# Reading an antibody interface on a glyoxalase-family protein

An arginine on a surface loop of the target lies among two aspartates, a leucine and another arginine, all supplied by an antibody Fv. The target is a glyoxalase/fosfomycin resistance/dioxygenase domain-containing protein from Pseudomonadota. Nothing here is measured: all structures and binding effects are computational predictions.

Target sequence: MMTLPDELHHVGVAVPLAIPVLISTDIARASETYASKGFSVVNAAHNYLILRRRTVELHMSSVTHIPEPHCVSAYIRVSDVDDWHAAFKNGRAKRLSTVEDKPWGMREFHFIDDDGNLLNIGQMLPSHIAFDA

Starting Fv: VH: EVQLVQSGAEVKKPGESLKISCKGSGYFFIRYDIGWVRQMPGKGLEWMGIILPYDSDTRYSPSFQGQVTISADKSITTAYLQWSSLKASDTAMYYCARLTPVYNFPYWGQGTLVTVSS VL: DIVMTQTPLSSPVTLGQPASISCRSSQSLQEGDEKADLSWLQQRPGQPPRLLIYDADNRYSGVPDRFSGSGAGTDFTLKISRVEAEDVGVYYCMQTYKEPFTFGGGTKVEIK

Predicted starting complex, target first:
């Protein structure tokens, strides 16, 4: 009845992650916006936010002004895009798209927050076949 | 620096088609709405609609729905305002503007004067 | 549609004197305690509009501090503390709370 402890340690600890870091000139407003969308929001030291919903983690750094050009974006792969979209209708949502099935095999929507950060949230369609490039 | 440069003045006859342009530079074109605003001679400002170039999501004022087409070409960072059949009442100054994500209007083109007369 | 009513239609002012422009909306431009979605624009003769004030009372970058906005709900005011020659033009309030976005009819500020 022996599992392989080293293999479990590597799986449980060693998986690398990339975490998108968003920017904001108004951390209090951004915290309210993302909390209303179902994120837990922790204000770490130096006005740095840690945002979590389900298995998704985003960070947010405070800036004095939004740079031009503003290039911050993330694509978030989820298994339940319609639930994510329903959550994103809460609170500030001036630029929230509809959910659409795209020709590239994803059911997705996008959101642009008050600071101009662009989030794409998408779910792979089960009826599509991945193509080799 | 954010800049919006509009196409030159137009003199047209009723029934003709027209497409005027607004070229954006100095910012990430696809991330910000471009709005169109009409100003008839000696009159105030009227919002016509907005487009987000990212997905071409376009929203019109009910007064202009079906009267004009707003579009964008991401590859040349240009928004367009288009009529299929001009009327004399379309004589006006037309401005494009780049919006903030909260729909403030801080950046404006220089305007395009359209004159429609027989 | 949200109707925006500006008064006065014309405001002739002596150089160095204050000007005050009123804007009233047909419904509230804000949710709860959030800032109102109300902007003030200036249009000098022969020029495009220029953003002066956003969120009812925030001065846009580069706008002189003689311009101030105030108000909430349905009643808003733009004040110019000391009118200068360069302030001649038409001033518009604009709401972006609800589509279609709508403007006031404009107030012409001129030197008498």
């Amino acid at each position: 009845m022996m599992t392989l402890p080293d293999e479990l340690h590597h799986v449980g600890v060693a998986v690398p992650l990339a975490i998108p870091v968003l920017i904001s000139t108004d951390i209090a407003r951004a915290s309210e916006t993302y909390a209303s969308k179902g994120f837990s929001v922790v204000n770490a030291a130096h006005n740095y936010l840690i945002l979590r919903r389900r298995t998704v983690e985003l960070h947010m750094s405070s800036v004095t002004h939004i740079p031009e050009p503003h290039c911050v974006s993330a694509y978030i792969r989820v298994s339940d895009v319609d639930d994510w979209h329903a959550a994103f209708k809460n609170g500030r949502a001036k630029r929230l798209s509809t959910v659409e099935d795209k020709p590239w095999g994803m059911r997705e929507f996008h959101f642009i927050d008050d600071d101009g950060n662009l989030l794409n949230i998408g779910q792979m369609l089960p009826s599509h076949i991945a193509f080799d490039a | 620096e954010v800049q919006l440069v509009q196409s030159g003045a137009e003199v047209k006859k009723p029934g003709e088609s027209l497409k005027i342009s607004c070229k954006g530079s100095g910012y990430f074109f696809i991330r910000y709405d471009i709005g169109w605003v009409r100003q008839m001679p000696g009159k105030g400002l009227e919002w016509m609609g907005i487009i987000l170039p990212y997905d071409s999501d376009t929203r019109y004022s009910p007064s202009f729905q079906g009267q004009v087409t707003i579009s964008a070409d991401k590859s040349i960072t240009t928004a367009y305002l288009q009529w299929s059949s001009l009327k004399a009442s379309d004589t006006a100054m037309y401005y494009c503007a780049r919006l903030t994500p909260v729909y403030n209007f801080p950046y404006w083109g220089q305007g395009t004067l359209v004159t429609v007369s027989s | 549609d949200i109707v925006m009513t500006q008064t006065p239609l014309s405001s002739p002012v002596t150089l160095g004197q204050p000007a005050s422009i009123s804007c009233r909306s047909s419904q509230s431009l804000q949710e709860g305690d959030e800032k109102a979605d109300l902007s003030w624009l200036q249009q000098r003769p022969g020029q495009p509009p220029r953003l002066l004030i956003y969120d009812a009372d925030n001065r846009y970058s580069g706008v002189p501090d003689r311009f101030s906005g105030s108000g909430a709900g349905t009643d808003f005011t733009l004040k110019i503390s000391r009118v200068e020659a360069e302030d001649v033009g038409v001033y518009y309030c604009m709401q972006t709370y609800k589509e279609p976005f709508t403007f006031g009819g404009g107030t012409k500020v001129e030197i008498k």

Numbering is sequential along each chain, and antibody residues are labelled VH or VL. That loop arginine is target Arg95, which forms salt bridges with VH Asp33 and Asp57. Nearby, target Arg92 pairs with VL Glu34, and target Lys94 with VL Asp37. Each variant is compared with its parent, the best design up to that point.

## CDR-H1 and its partners in the other VH loops

VH F28I is predicted to strengthen binding. In CDR-H1, VH Phe28 rests against target Cys71, whereas isoleucine contacts both Cys71 and Pro69. The smaller, branched side chain may fit this target loop more closely while staying nonpolar. Elsewhere, VH Asp55 gains a hydrogen bond to target His110. This variant becomes the parent.

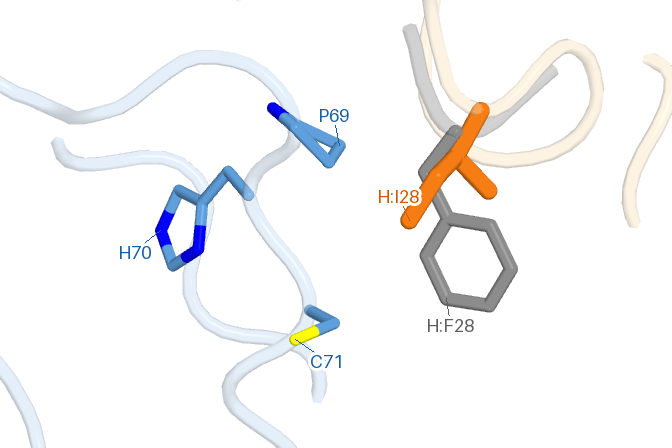
VH F28I beside target Pro69, His70 and Cys71, with the old side chain gray, the new one orange and target residues blue. In every panel, a dashed line is a polar contact in that particular model; some don't hold up in repeat predictions, and the text doesn't count them.

VH D33E+N104Y is computed to be strongly unfavorable. In the parent, VH Asp33 pairs with target Arg95, while VH Asn104 has no lasting target contact. The variant cannot be placed reliably, so its contacts are unknown. Glutamate may be too long for the salt bridge, or tyrosine may crowd CDR-H3.

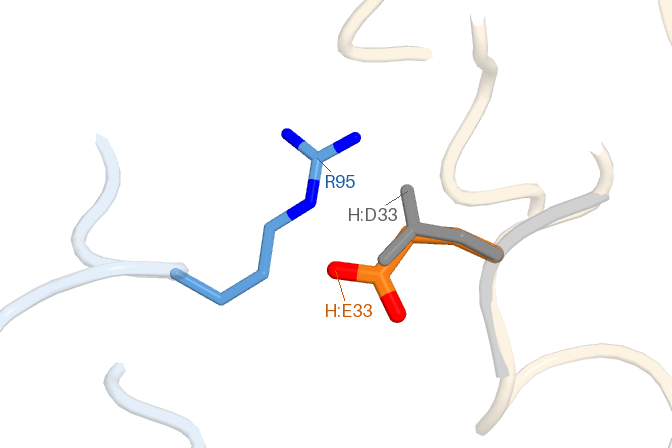
VH D33E near target Arg95, with the variant laid onto the parent's pose.

The calculation also heavily disfavors VH R31K+D57R. VH Arg31 normally hydrogen-bonds to the backbone of target His70, Cys71, Val72 and Gly116, a network that lysine's single amino group would struggle to reproduce. VH D57R turns a salt-bridge partner of target Arg95 into a like charge. Either change could explain why no dependable binding geometry emerges.

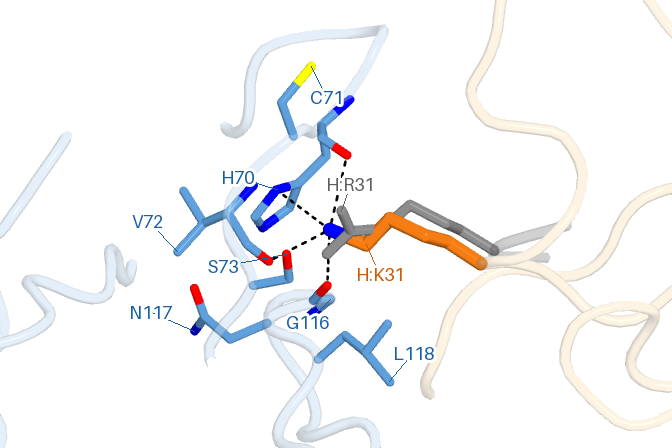
VH R31K with target His70 to Ser73 and Gly116 to Leu118.

VH Y27W+Y103F is predicted to be beneficial. In CDR-H3, VH Tyr103 lies against target Lys94 and hydrogen-bonds to its backbone. Phenylalanine gives up that bond but contacts both Lys94 and Arg95, whose long carbon chains can suit a nonpolar ring. VH Tyr27 only grazes target Glu68, and tryptophan brushes Pro69 as well. The two contributions are not separated here, and both mutations are carried forward.

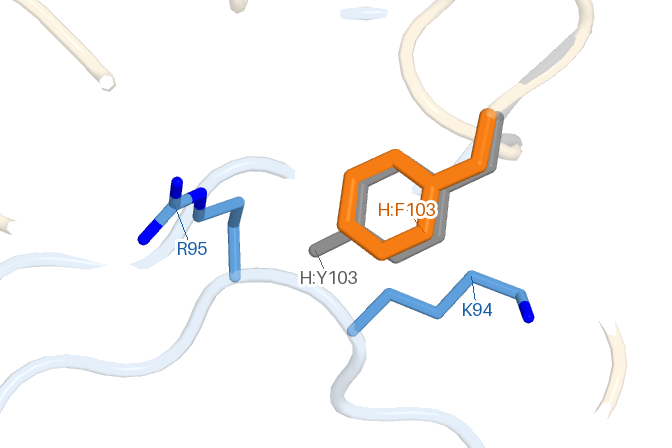
VH Y103F beside target Lys94 and Arg95.

## The surface around target Arg95, His110 and Asp114

For VH D55L+V102D, the predicted effect is severely deleterious, and the modelled complex is uncertain. Leucine cannot make the hydrogen bond between VH Asp55 and target His110. VH Val102 sits against target Asp114, so an aspartate there would probably bring negative charges together.

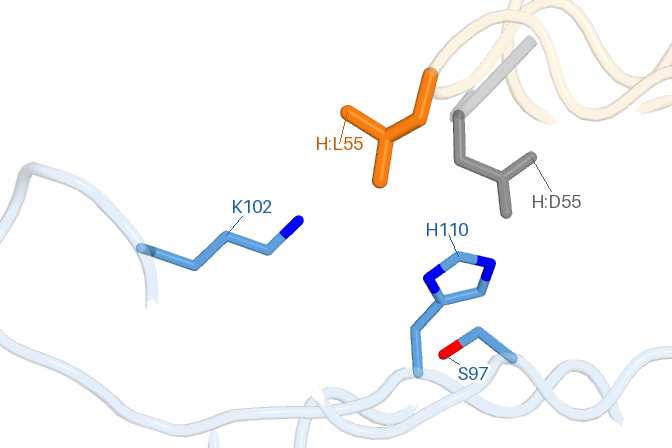
VH D55L laid onto the parent's pose, near target Ser97, Lys102 and His110.

VH R59E is predicted to weaken binding greatly. In CDR-H2, VH Arg59 lies close to target Arg95, so reversing its charge might seem to replace repulsion with attraction. Yet the variant has no reliable placement, and the contacts do not explain the loss. A nearby like charge is not enough to show that a residue is dispensable.

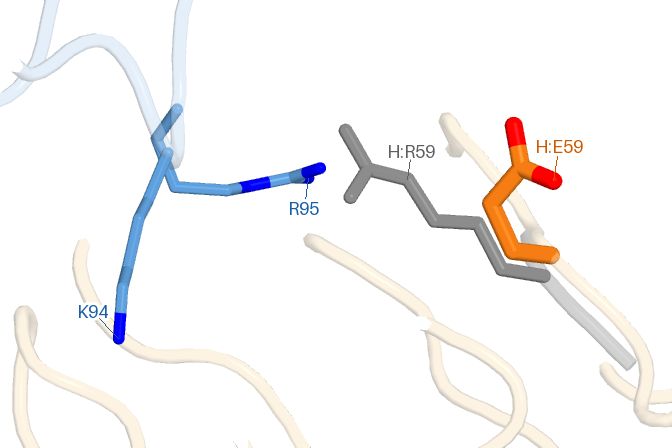
VH R59E with target Lys94 and Arg95.

VH R31W+L52Y is strongly disfavored by the calculation. Tryptophan is unlikely to reproduce the hydrogen bonds that VH Arg31 makes to the target backbone. Tyrosine adds bulk and a hydroxyl where VH Leu52 fits against target Arg95 and Ile112. Without a trustworthy model of the complex, both remain possible causes.

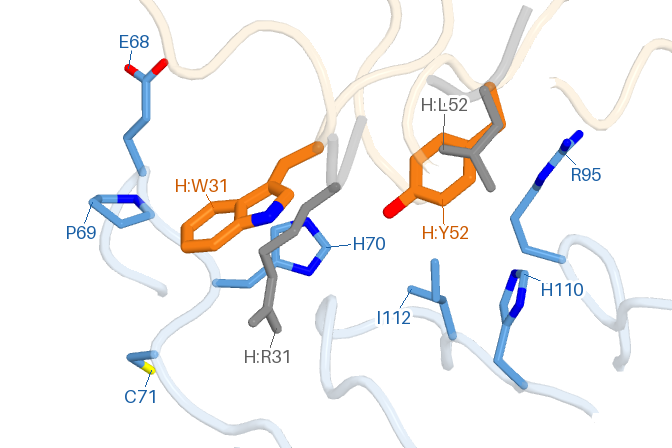
VH R31W+L52Y with target Glu68 to Cys71, Arg95, His110 and Ile112.

VH Y54G+D57P is computed to be highly unfavorable, again with no settled geometry. Glycine removes the VH Tyr54 side chain, which covers target His110 and Leu118 and hydrogen-bonds to Asn120. Proline removes the VH Asp57 charge that pairs with target Arg95. Both residues also have unusual backbone preferences and might reshape CDR-H2.

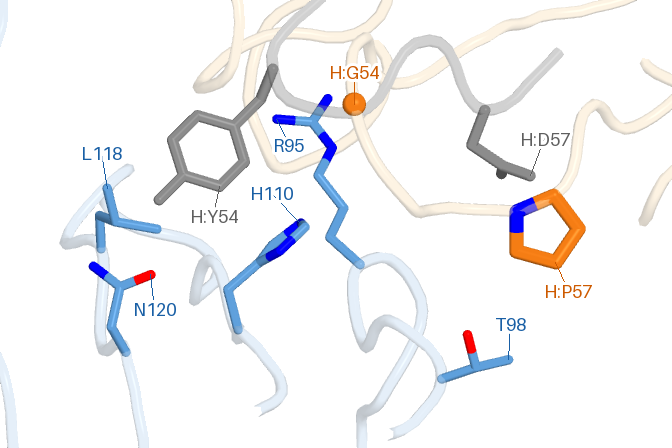
VH Y54G+D57P with target Arg95, His110, Leu118 and Asn120.

With VH D55F+P101L, binding is predicted to weaken sharply. VH Pro101 nestles against target Asp114 and Gly116, where leucine may be too large or leave CDR-H3 too flexible. Phenylalanine cannot keep the hydrogen bond from VH Asp55 to target His110. These are inferences from the parent, since the variant's position is unresolved.

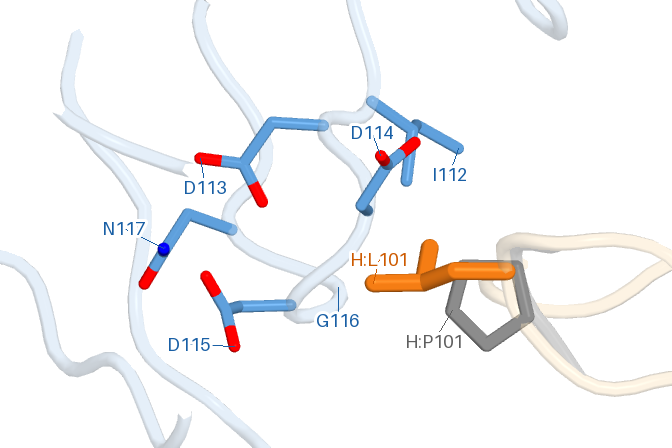
VH P101L laid onto the parent's pose, beside target Ile112 to Asn117.

VH Y54R is predicted to be deleterious. Like tyrosine, arginine lies across target His110 and Leu118 and hydrogen-bonds to Asn120. It adds a hydrogen bond to His110 while VH Asp55 loses its own, and the VH Val102 backbone gains one to target Lys94. An aromatic ring may simply suit these strands better than a flexible, charged side chain.

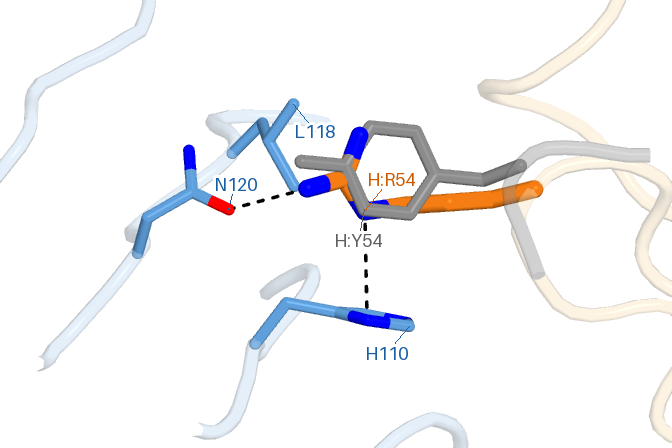
VH Y54R against target His110, Leu118 and Asn120.

The calculation disfavors VH I51H+V102L. VH Ile51 skims target Arg95, whereas histidine makes no persistent contact. VH Leu102 keeps valine's contact with target Asp114 and reaches Arg92. Elsewhere, VH Asp55 gains a salt bridge to target Arg95, but VH Leu52 leaves target Ile112, and VH Arg31 loses its bond to the target Cys71 backbone. Such losses may outweigh the gains.

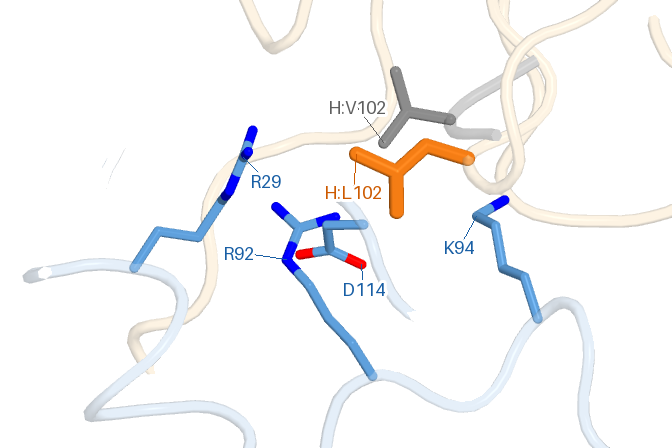
VH V102L among target Arg29, Arg92, Lys94 and Asp114.

VH L52Q is computed to be very unfavorable, and no convincing complex is obtained. Glutamine puts a polar amide where leucine meets target Ile112 and Arg95. Because the mutation stands alone and changes size little, it suggests that this position needs a nonpolar side chain.

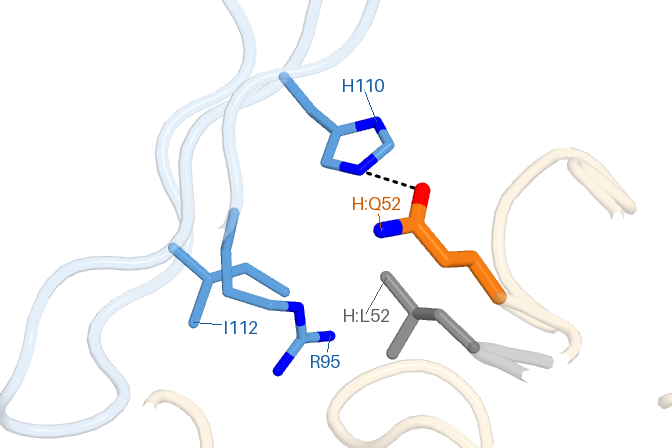
VH L52Q with target Arg95, His110 and Ile112.

## The target's Pro69 loop and Ile112 strand

VH W27Y+I28N is predicted to be neutral, so the parent stays. Either aromatic residue at VH 27 makes only glancing contact with target Glu68 and Pro69. VH Asn28 keeps the contact with target Pro69 and exchanges packing against Cys71 for a hydrogen bond to the His70 backbone. Meanwhile, VH Arg31 loses its bonds to target His70 and Cys71 but touches Leu118. The gains and losses appear to cancel.

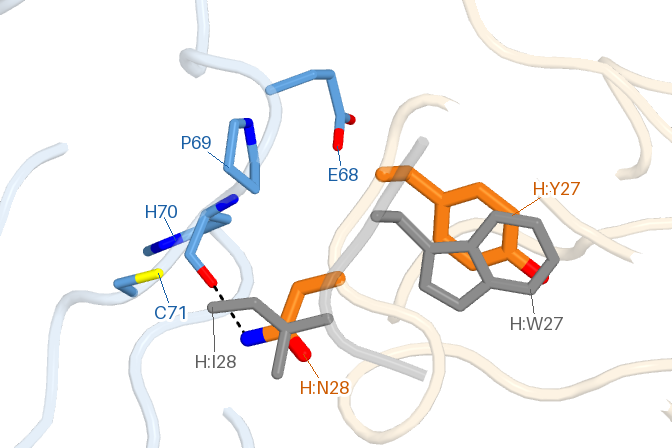
VH W27Y+I28N along target Glu68, Pro69, His70 and Cys71.

Weaker binding is predicted for VH I28Q+L52F. VH Gln28 only brushes target Pro69 and His70, giving up isoleucine's packing against Pro69 and Cys71. VH Phe52 retains leucine's contacts with target Arg95 and Ile112 and adds His110. The looser CDR-H1 contact is a plausible cause, although the larger ring may carry its own cost.

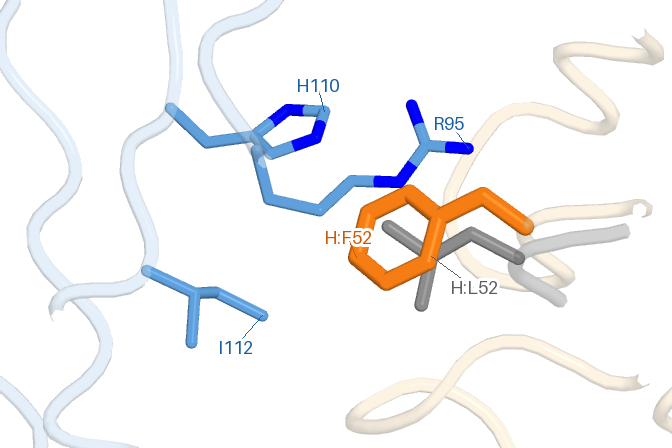
VH L52F against target Arg95, His110 and Ile112.

## Polar contacts of CDR-H3, CDR-L1 and CDR-H2

VH V102R + VL E34R is favored by the calculation. Where valine merely touches target Asp114, VH Arg102 also forms a salt bridge, despite lying near target Arg29. In CDR-L1, the charge reversal switches partners: VL Glu34 pairs with target Arg92, but VL Arg34 pairs with target Glu32. Target Arg92 now meets VL Glu31 and the VL Tyr97 backbone. Better charge matching probably contributes, though neither mutation is tested alone. Both enter the parent.

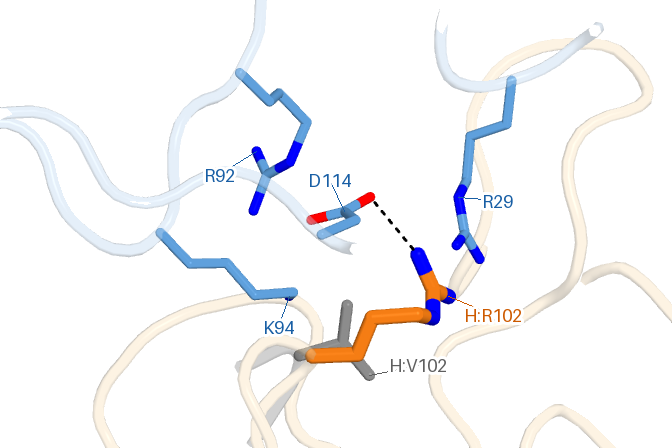
VH V102R among target Arg29, Arg92, Lys94 and Asp114.

VH D55Y is predicted to be strongly deleterious. Tyrosine still touches target His110 but lacks aspartate's hydrogen bond to it, and VH Arg31 loses its bond to the target His70 backbone. A small polar side chain seems to suit VH 55, consistent with the paired variants containing leucine or phenylalanine there.

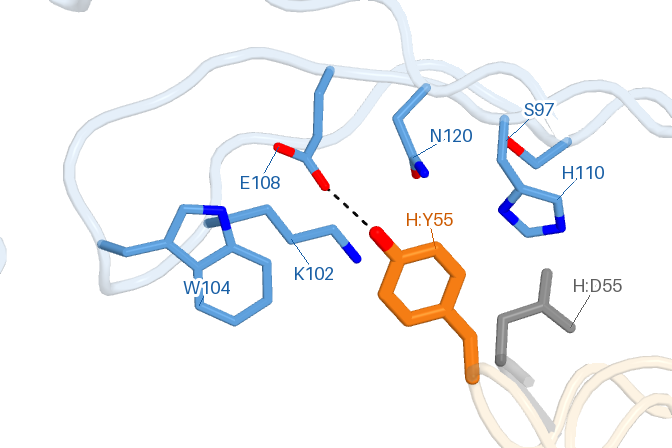
VH D55Y near target Lys102, Trp104, Glu108 and His110.

## The whole interface

The best design carries VH Y27W+F28I+V102R+Y103F and VL E34R. It is computed to be far more favorable than the starting Fv, and its interface is modelled with confidence.

Final Fv: VH: EVQLVQSGAEVKKPGESLKISCKGSGWIFIRYDIGWVRQMPGKGLEWMGIILPYDSDTRYSPSFQGQVTISADKSITTAYLQWSSLKASDTAMYYCARLTPRFNFPYWGQGTLVTVSS VL: DIVMTQTPLSSPVTLGQPASISCRSSQSLQEGDRKADLSWLQQRPGQPPRLLIYDADNRYSGVPDRFSGSGAGTDFTLKISRVEAEDVGVYYCMQTYKEPFTFGGGTKVEIK

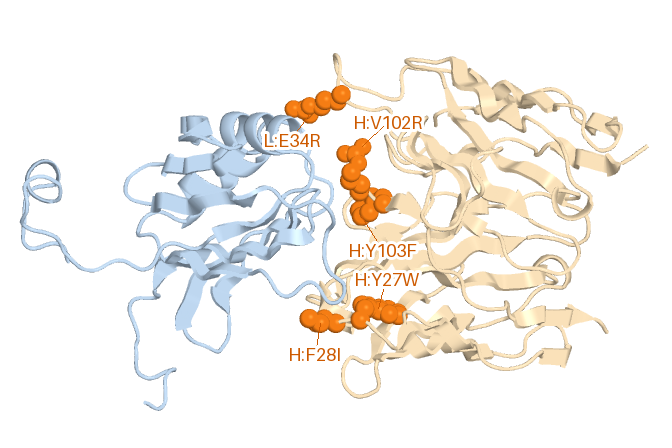
The final complex, with the target pale blue, the Fv pale orange and side chains that differ from the start as orange spheres.

The predictions favor keeping a core of VH Arg31 against the target backbone, VH Asp33 and Asp57 around target Arg95, and compact VH Pro101 beside target Gly116, although these are changed only in pairs. Single mutations more directly support nonpolar VH Leu52, aromatic VH Tyr54, small polar VH Asp55 and, despite its charge, VH Arg59.

Around that core, they favor isoleucine over phenylalanine at VH 28, a nonpolar ring at VH 103 alongside tryptophan at VH 27, and arginines at VH 102 and VL 34 facing target Asp114 and Glu32. They argue against a polar amide at VH 52, bulky hydrophobic residues at VH 55, an acid at VH 59, and giving up established core contacts to gain new ones.